# Replacements in a nanobody against RelE

The target is the addiction module toxin RelE from Weissella confusa: MEEQLTFPDGLKPVLPNVFLSRVTRFIADNDLKDISEDIYDELEAAVDFLAETNTLPPEYKLHLLVKQPWLGYLEFHLFDDILIIAKYNNRQNTFKFLWIKTHEELHDGNIE

The starting nanobody, numbered sequentially along its chain, is: DVQLQESGGGLVQAGGSLRLSCAASGSISNFFLMGWWRQAPGKEREFVARIFLFVHKKLADSVKGRFTISIDSAENTLALQMNRLKPEDTAVYYCFAQYEDEYWGQGTQVTVSS

All structures and outcomes here come from prediction, not from measurement.

## R50K

Binder R50, in CDR2, lies against target E44 and forms a salt bridge with it. Lysine is predicted to be beneficial, and this design becomes the parent, the basis for further replacements. K50 keeps the bridge without the packing, so charge may be what matters here.

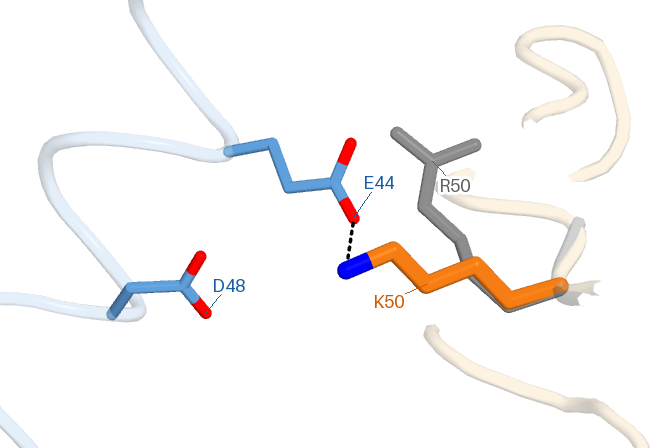
R50K beside target E44 and D48, with the old side chain gray, the new one orange and target residues blue. The close-ups each come from a single predicted structure, whose polar contacts are dashed; the discussion ignores those that don't recur across predictions.

## H56N

Binder H56, in CDR2, hydrogen-bonds to target E37 and D41 and rests against E37 and Y40. The replacement underperforms in silico and is dropped. N56 retains Y40 and D41 but loses E37, while binder L53 leaves target L20. These losses probably explain the decline.

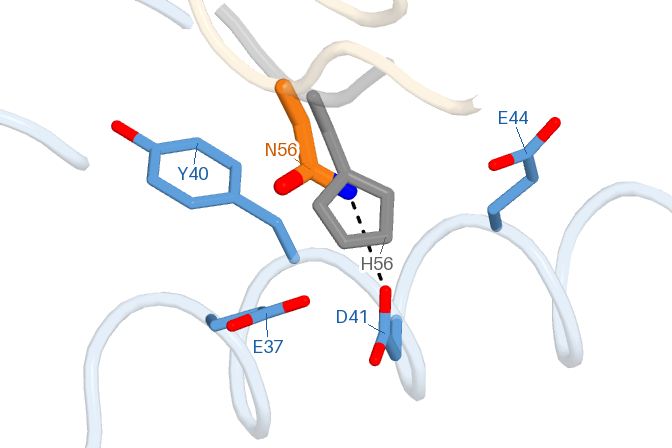
H56N with target E37, Y40 and D41.

## L33F and L53D

Binder L33, in CDR1, grazes target E44, while L53, in CDR2, nestles against target L15, L20 and Y40. Predicted affinity decreases sharply, and the parent stays. No reliable pose emerges. Burying aspartate among hydrophobic residues is a plausible cause, though neither replacement is isolated.

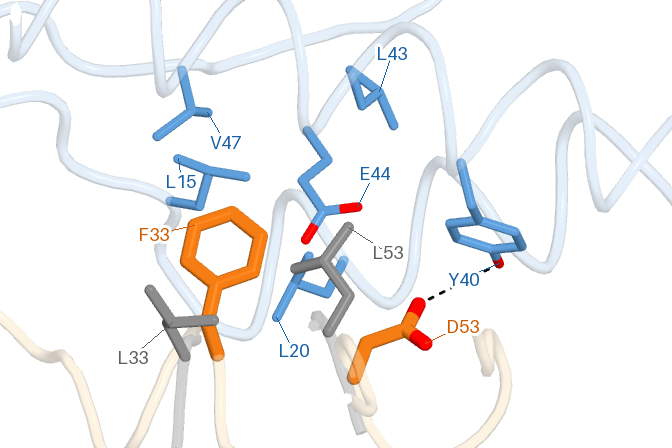
L33F and L53D with target L15, L20, Y40 and E44.

## D101W

In CDR3, binder D101 forms a salt bridge with target K12. Tryptophan is predicted to be neutral and is not adopted. It finds no lasting partner, and binder E100 loses target V14, suggesting that both this packing and the bridge are dispensable.

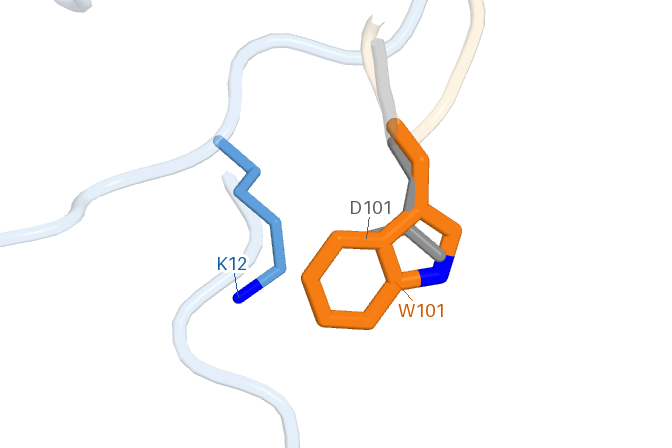
D101W with target K12.

## F54E

Binder F54, in CDR2, leans on target L20. Glutamate is expected to help and enters the parent. E54 still touches L20, so the contacts do not explain the gain. Perhaps the position is partly exposed and suits a polar tip.

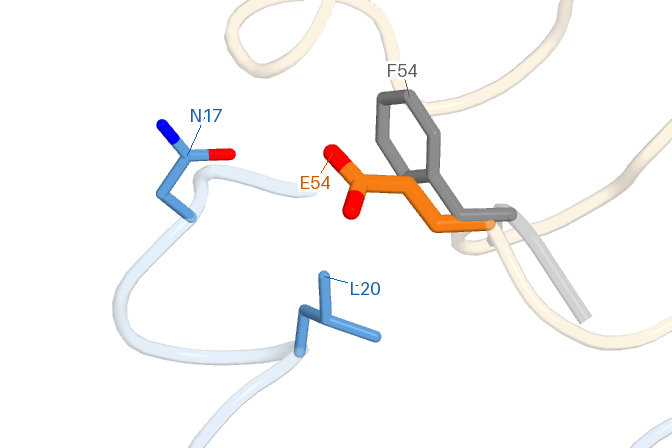
F54E with target N17 and L20.

## L33F and D101E

Binder L33 brushes target E44, and binder D101 pairs with target K12. Together the replacements are predicted to be deleterious, and neither is kept. F33 presses on E44 and E101 preserves the bridge, but binder E100 loses target V14. That loss is tolerated with D101W, so the cause is unclear.

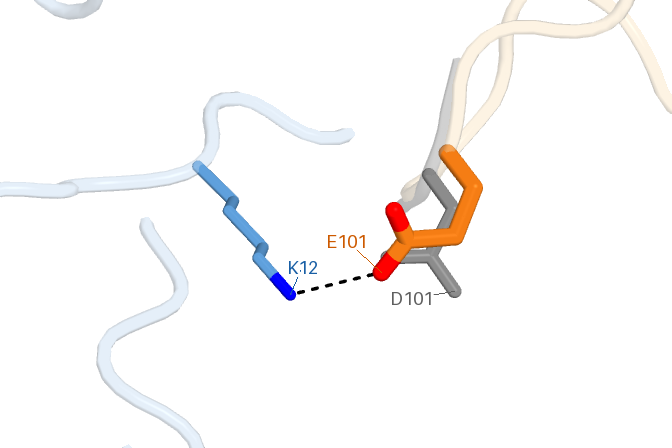
D101E with target K12.

## H56R

Binder H56 sits against target E37, Y40 and D41. Arginine underperforms severely in silico and is discarded. The complex cannot be modelled with confidence. Although acidic neighbors should welcome a positive charge, the long side chain may not fit against this helix.

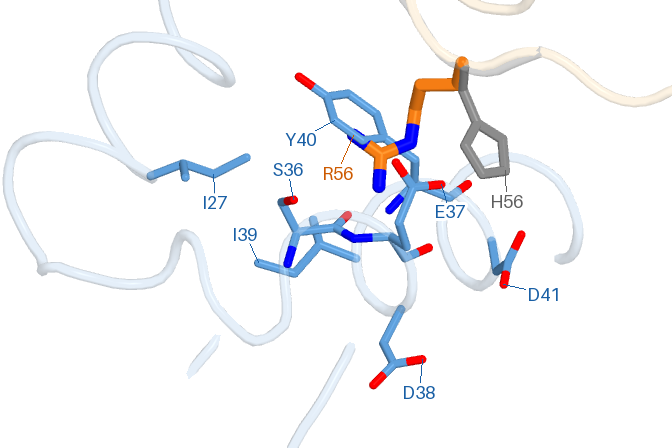
H56R laid onto the parent's pose, with target E37, Y40 and D41.

## F32L and L53Y

Binder F32, in CDR1, covers target P13, V14 and L15, while binder L53 meets target L15, L20 and Y40. The pair is expected to hurt greatly, so the parent stands. The binder's placement becomes uncertain. Leucine may underfill one site, tyrosine may crowd the other, or both.

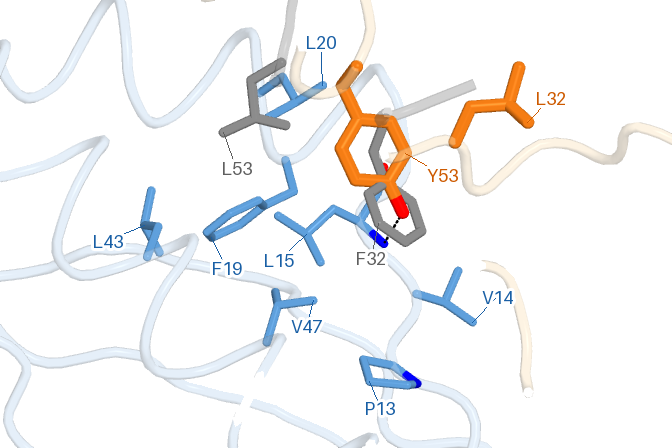
F32L and L53Y with target P13, V14, L15 and L20.

## V55L

Binder V55, in CDR2, rests on target Y40. Predicted affinity decreases with leucine, and valine stays. L55 only skims target L20, T24 and Y40, which suggests that the compact valine fits the ring better.

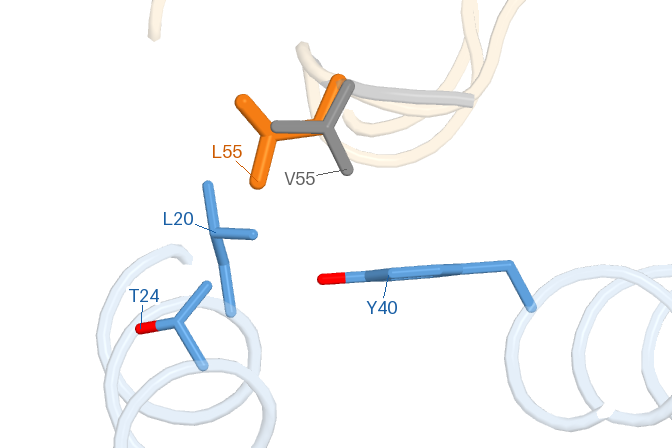
V55L with target L20, T24 and Y40.

## F32E and L33Y

Binder F32 lies over target P13, V14 and L15, and binder L33 just reaches target E44. This design is predicted to be strongly deleterious and is set aside. It has no dependable pose. A charge on that nonpolar patch is probably costly, though the tyrosine may contribute.

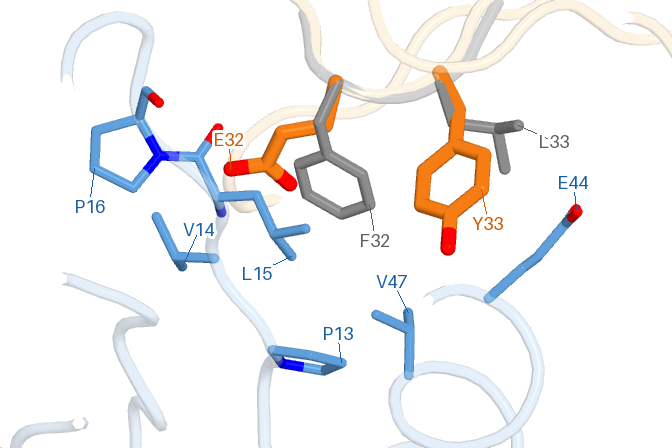
F32E and L33Y laid onto the parent's pose, with target P13, V14, L15 and E44.

## F52E

Binder F52, in CDR2, fits against target L15, L43, E44 and V47. With glutamate, predicted affinity decreases steeply, so phenylalanine remains. No convincing pose is found. The replacement likely removes central hydrophobic packing while putting a like charge beside E44.

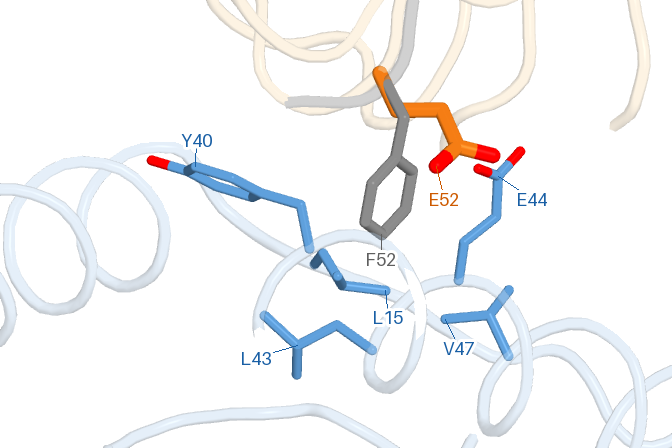
F52E laid onto the parent's pose, with target L15, L43, E44 and V47.

## E54Q and Q98W

Binder E54 touches target L20, whereas binder Q98, in CDR3, has no consistent partner. The design outperforms the parent in silico and succeeds it. Q54 keeps L20, and W98 reaches target P13, V47 and A51. Binder F32 gains V47, while binder S29 loses a backbone hydrogen bond to target N17. The added nonpolar packing is a plausible explanation, but the two replacements cannot be separated.

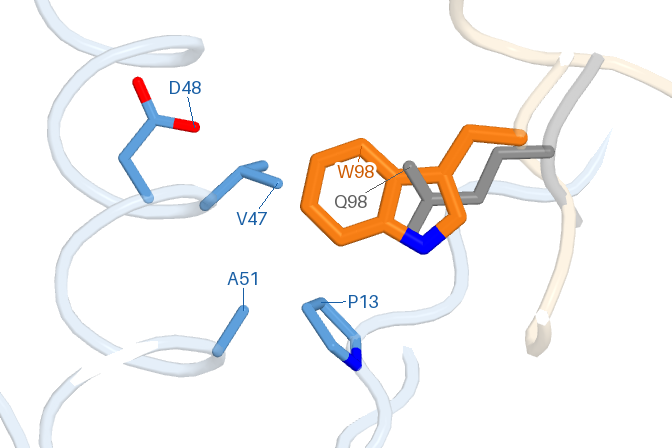
Q98W with target P13, V47 and A51.

## H56N and K57I

Binder H56 still lies against target E37 and Y40 but now hydrogen-bonds only to D41; its neighbor K57 makes no stable contact. The pair is predicted to be neutral and is not retained. N56 holds Y40 and D41, and binder K58 gains a salt bridge to E37, possibly offsetting the lost histidine packing.

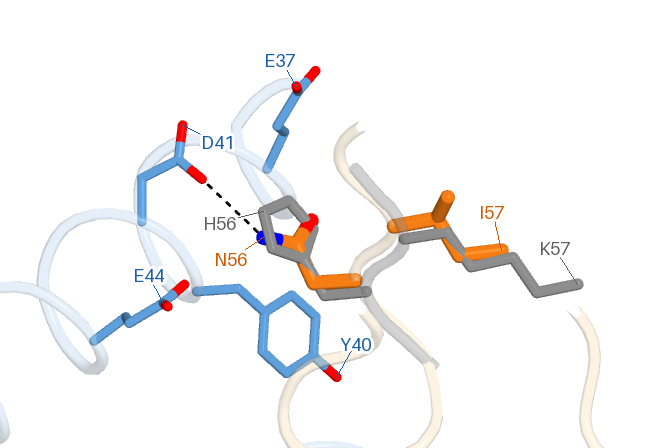
H56N and K57I with target E37, Y40 and D41.

## F32L and D101A

Binder F32 now contacts target L15 and V47, and binder D101 bridges to target K12. In silico, the design underperforms by a wide margin and is dropped. Its pose is unresolved. Because D101W gives up the bridge harmlessly, suspicion falls on losing the F32 ring, although F32L is not tested alone.

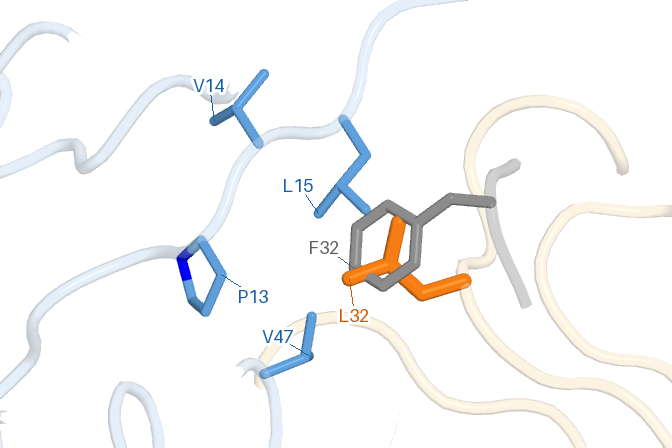
F32L with target L15 and V47.

## F32Y

The ring of binder F32 sits on target L15 and V47. Adding a hydroxyl is expected to hurt substantially, and the parent is unchanged. Y32 keeps both contacts and binder E100 gains target K12, but binder F52, W98 and Y99 lose target V47, P13 and V14, respectively. The hydroxyl seems to unsettle the surrounding packing.

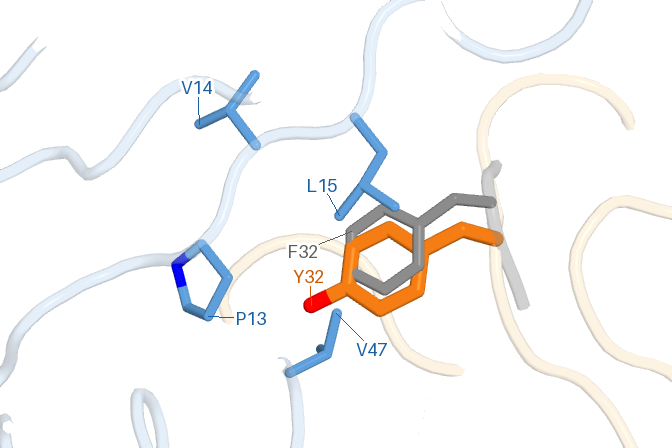
F32Y with target P13, V14, L15 and V47.

## D101N

Binder D101 pairs its charge with target K12. Predicted affinity is about the same with asparagine, so aspartate stays. N101 hydrogen-bonds to K12 instead, again suggesting that the charge is optional.

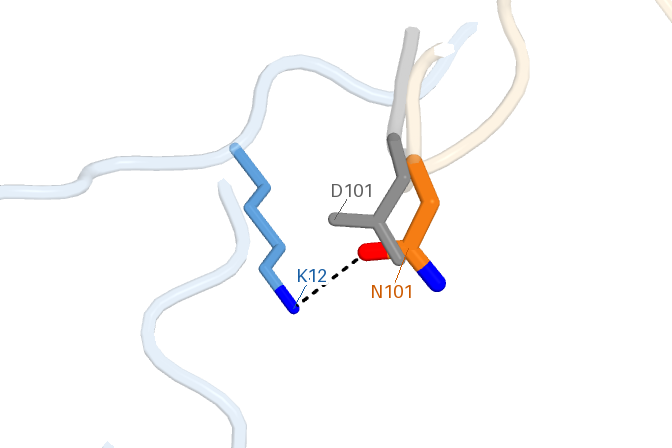
D101N with target K12.

## H56N and Y99N

Binder H56 contacts target E37, Y40 and D41, and binder Y99, in CDR3, lies on target V14. Predicted affinity increases, and both replacements are carried forward. N56 keeps Y40 and D41, and N99 only brushes target P13. Binder K58 gains its bridge to E37, while binder L53 loses target L20. The contrast with earlier H56N designs hints at a benefit from Y99N or the combination, but the contacts do not explain it.

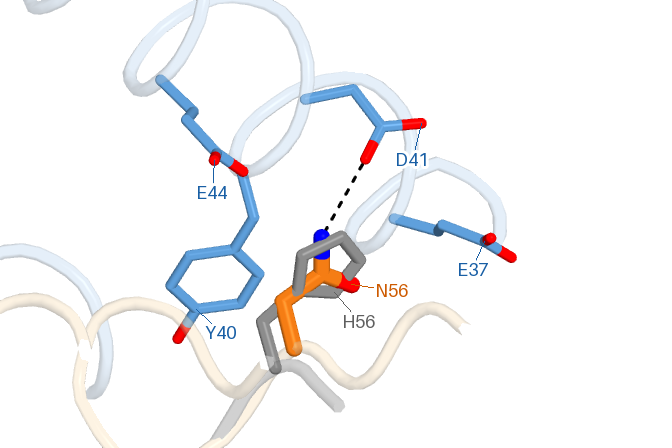
H56N with target E37, Y40 and D41.

## S29D

Binder S29, in CDR1, makes marginal contact with target N17. Aspartate is expected to make little difference and is not kept. D29 is just as marginal, probably too peripheral to matter.

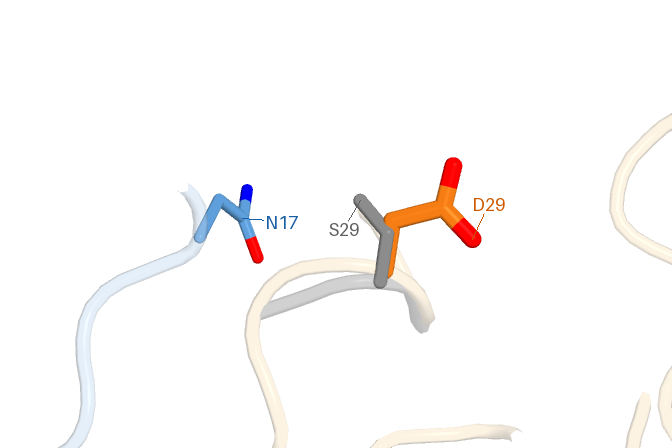
S29D with target N17.

## E102K

Binder E102, in CDR3, has no persistent contact with the target. The charge reversal is predicted to be beneficial and is adopted. K102 has no steady partner either, so contacts offer no explanation. Longer-range attraction to this acidic target is one possibility.

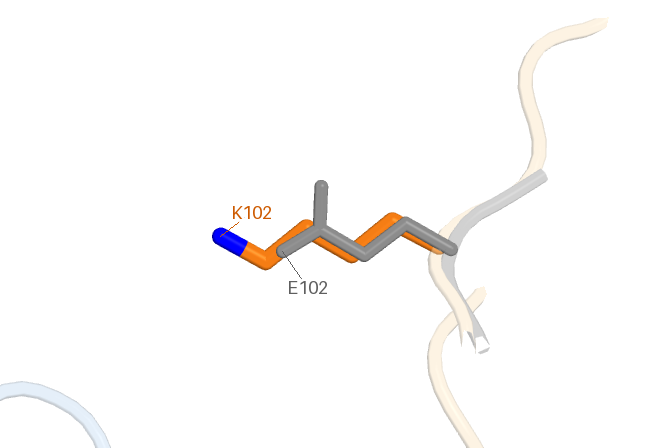
E102K, with no target residue near enough to draw.

## What this target wants from a binder

The best design overall is: DVQLQESGGGLVQAGGSLRLSCAASGSISNFFLMGWWRQAPGKEREFVAKIFLQVNKKLADSVKGRFTISIDSAENTLALQMNRLKPEDTAVYYCFAWNEDKYWGQGTQVTVSS

It carries R50K, F54Q, H56N, Q98W, Y99N and E102K. It far outperforms the start in silico, and its interface is confidently modelled.

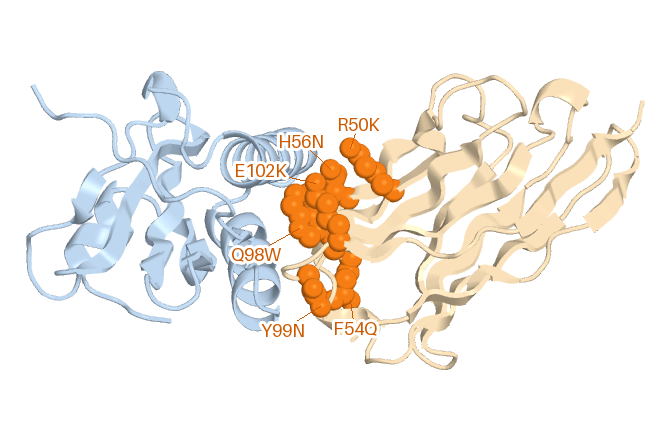
The final complex, with the target pale blue, the binder pale orange and side chains that differ from the start as orange spheres.

The predictions favor a hydrophobic center: phenylalanines at binder positions 32 and 52 against target L15 and V47, with binder L53 and a compact V55 against target Y40. Binder W98, introduced alongside Q54, extends this surface to target P13 and A51.

Around that center, they favor polar partners for the target's acidic helix: binder K50 for E44, K58 for E37 and D41, and N56 for D41, although the value of N56 depends on its context. Binder position 54 suits a polar side chain, position 102 favors lysine over glutamate, and positions 29 and 101 tolerate the single replacements tried.

They disfavor acidic residues in the center, arginine at binder position 56 and leucine at 55. Every design that alters binder F32, F52 or L53 is predicted to bind far more weakly, even when the change is a single hydroxyl.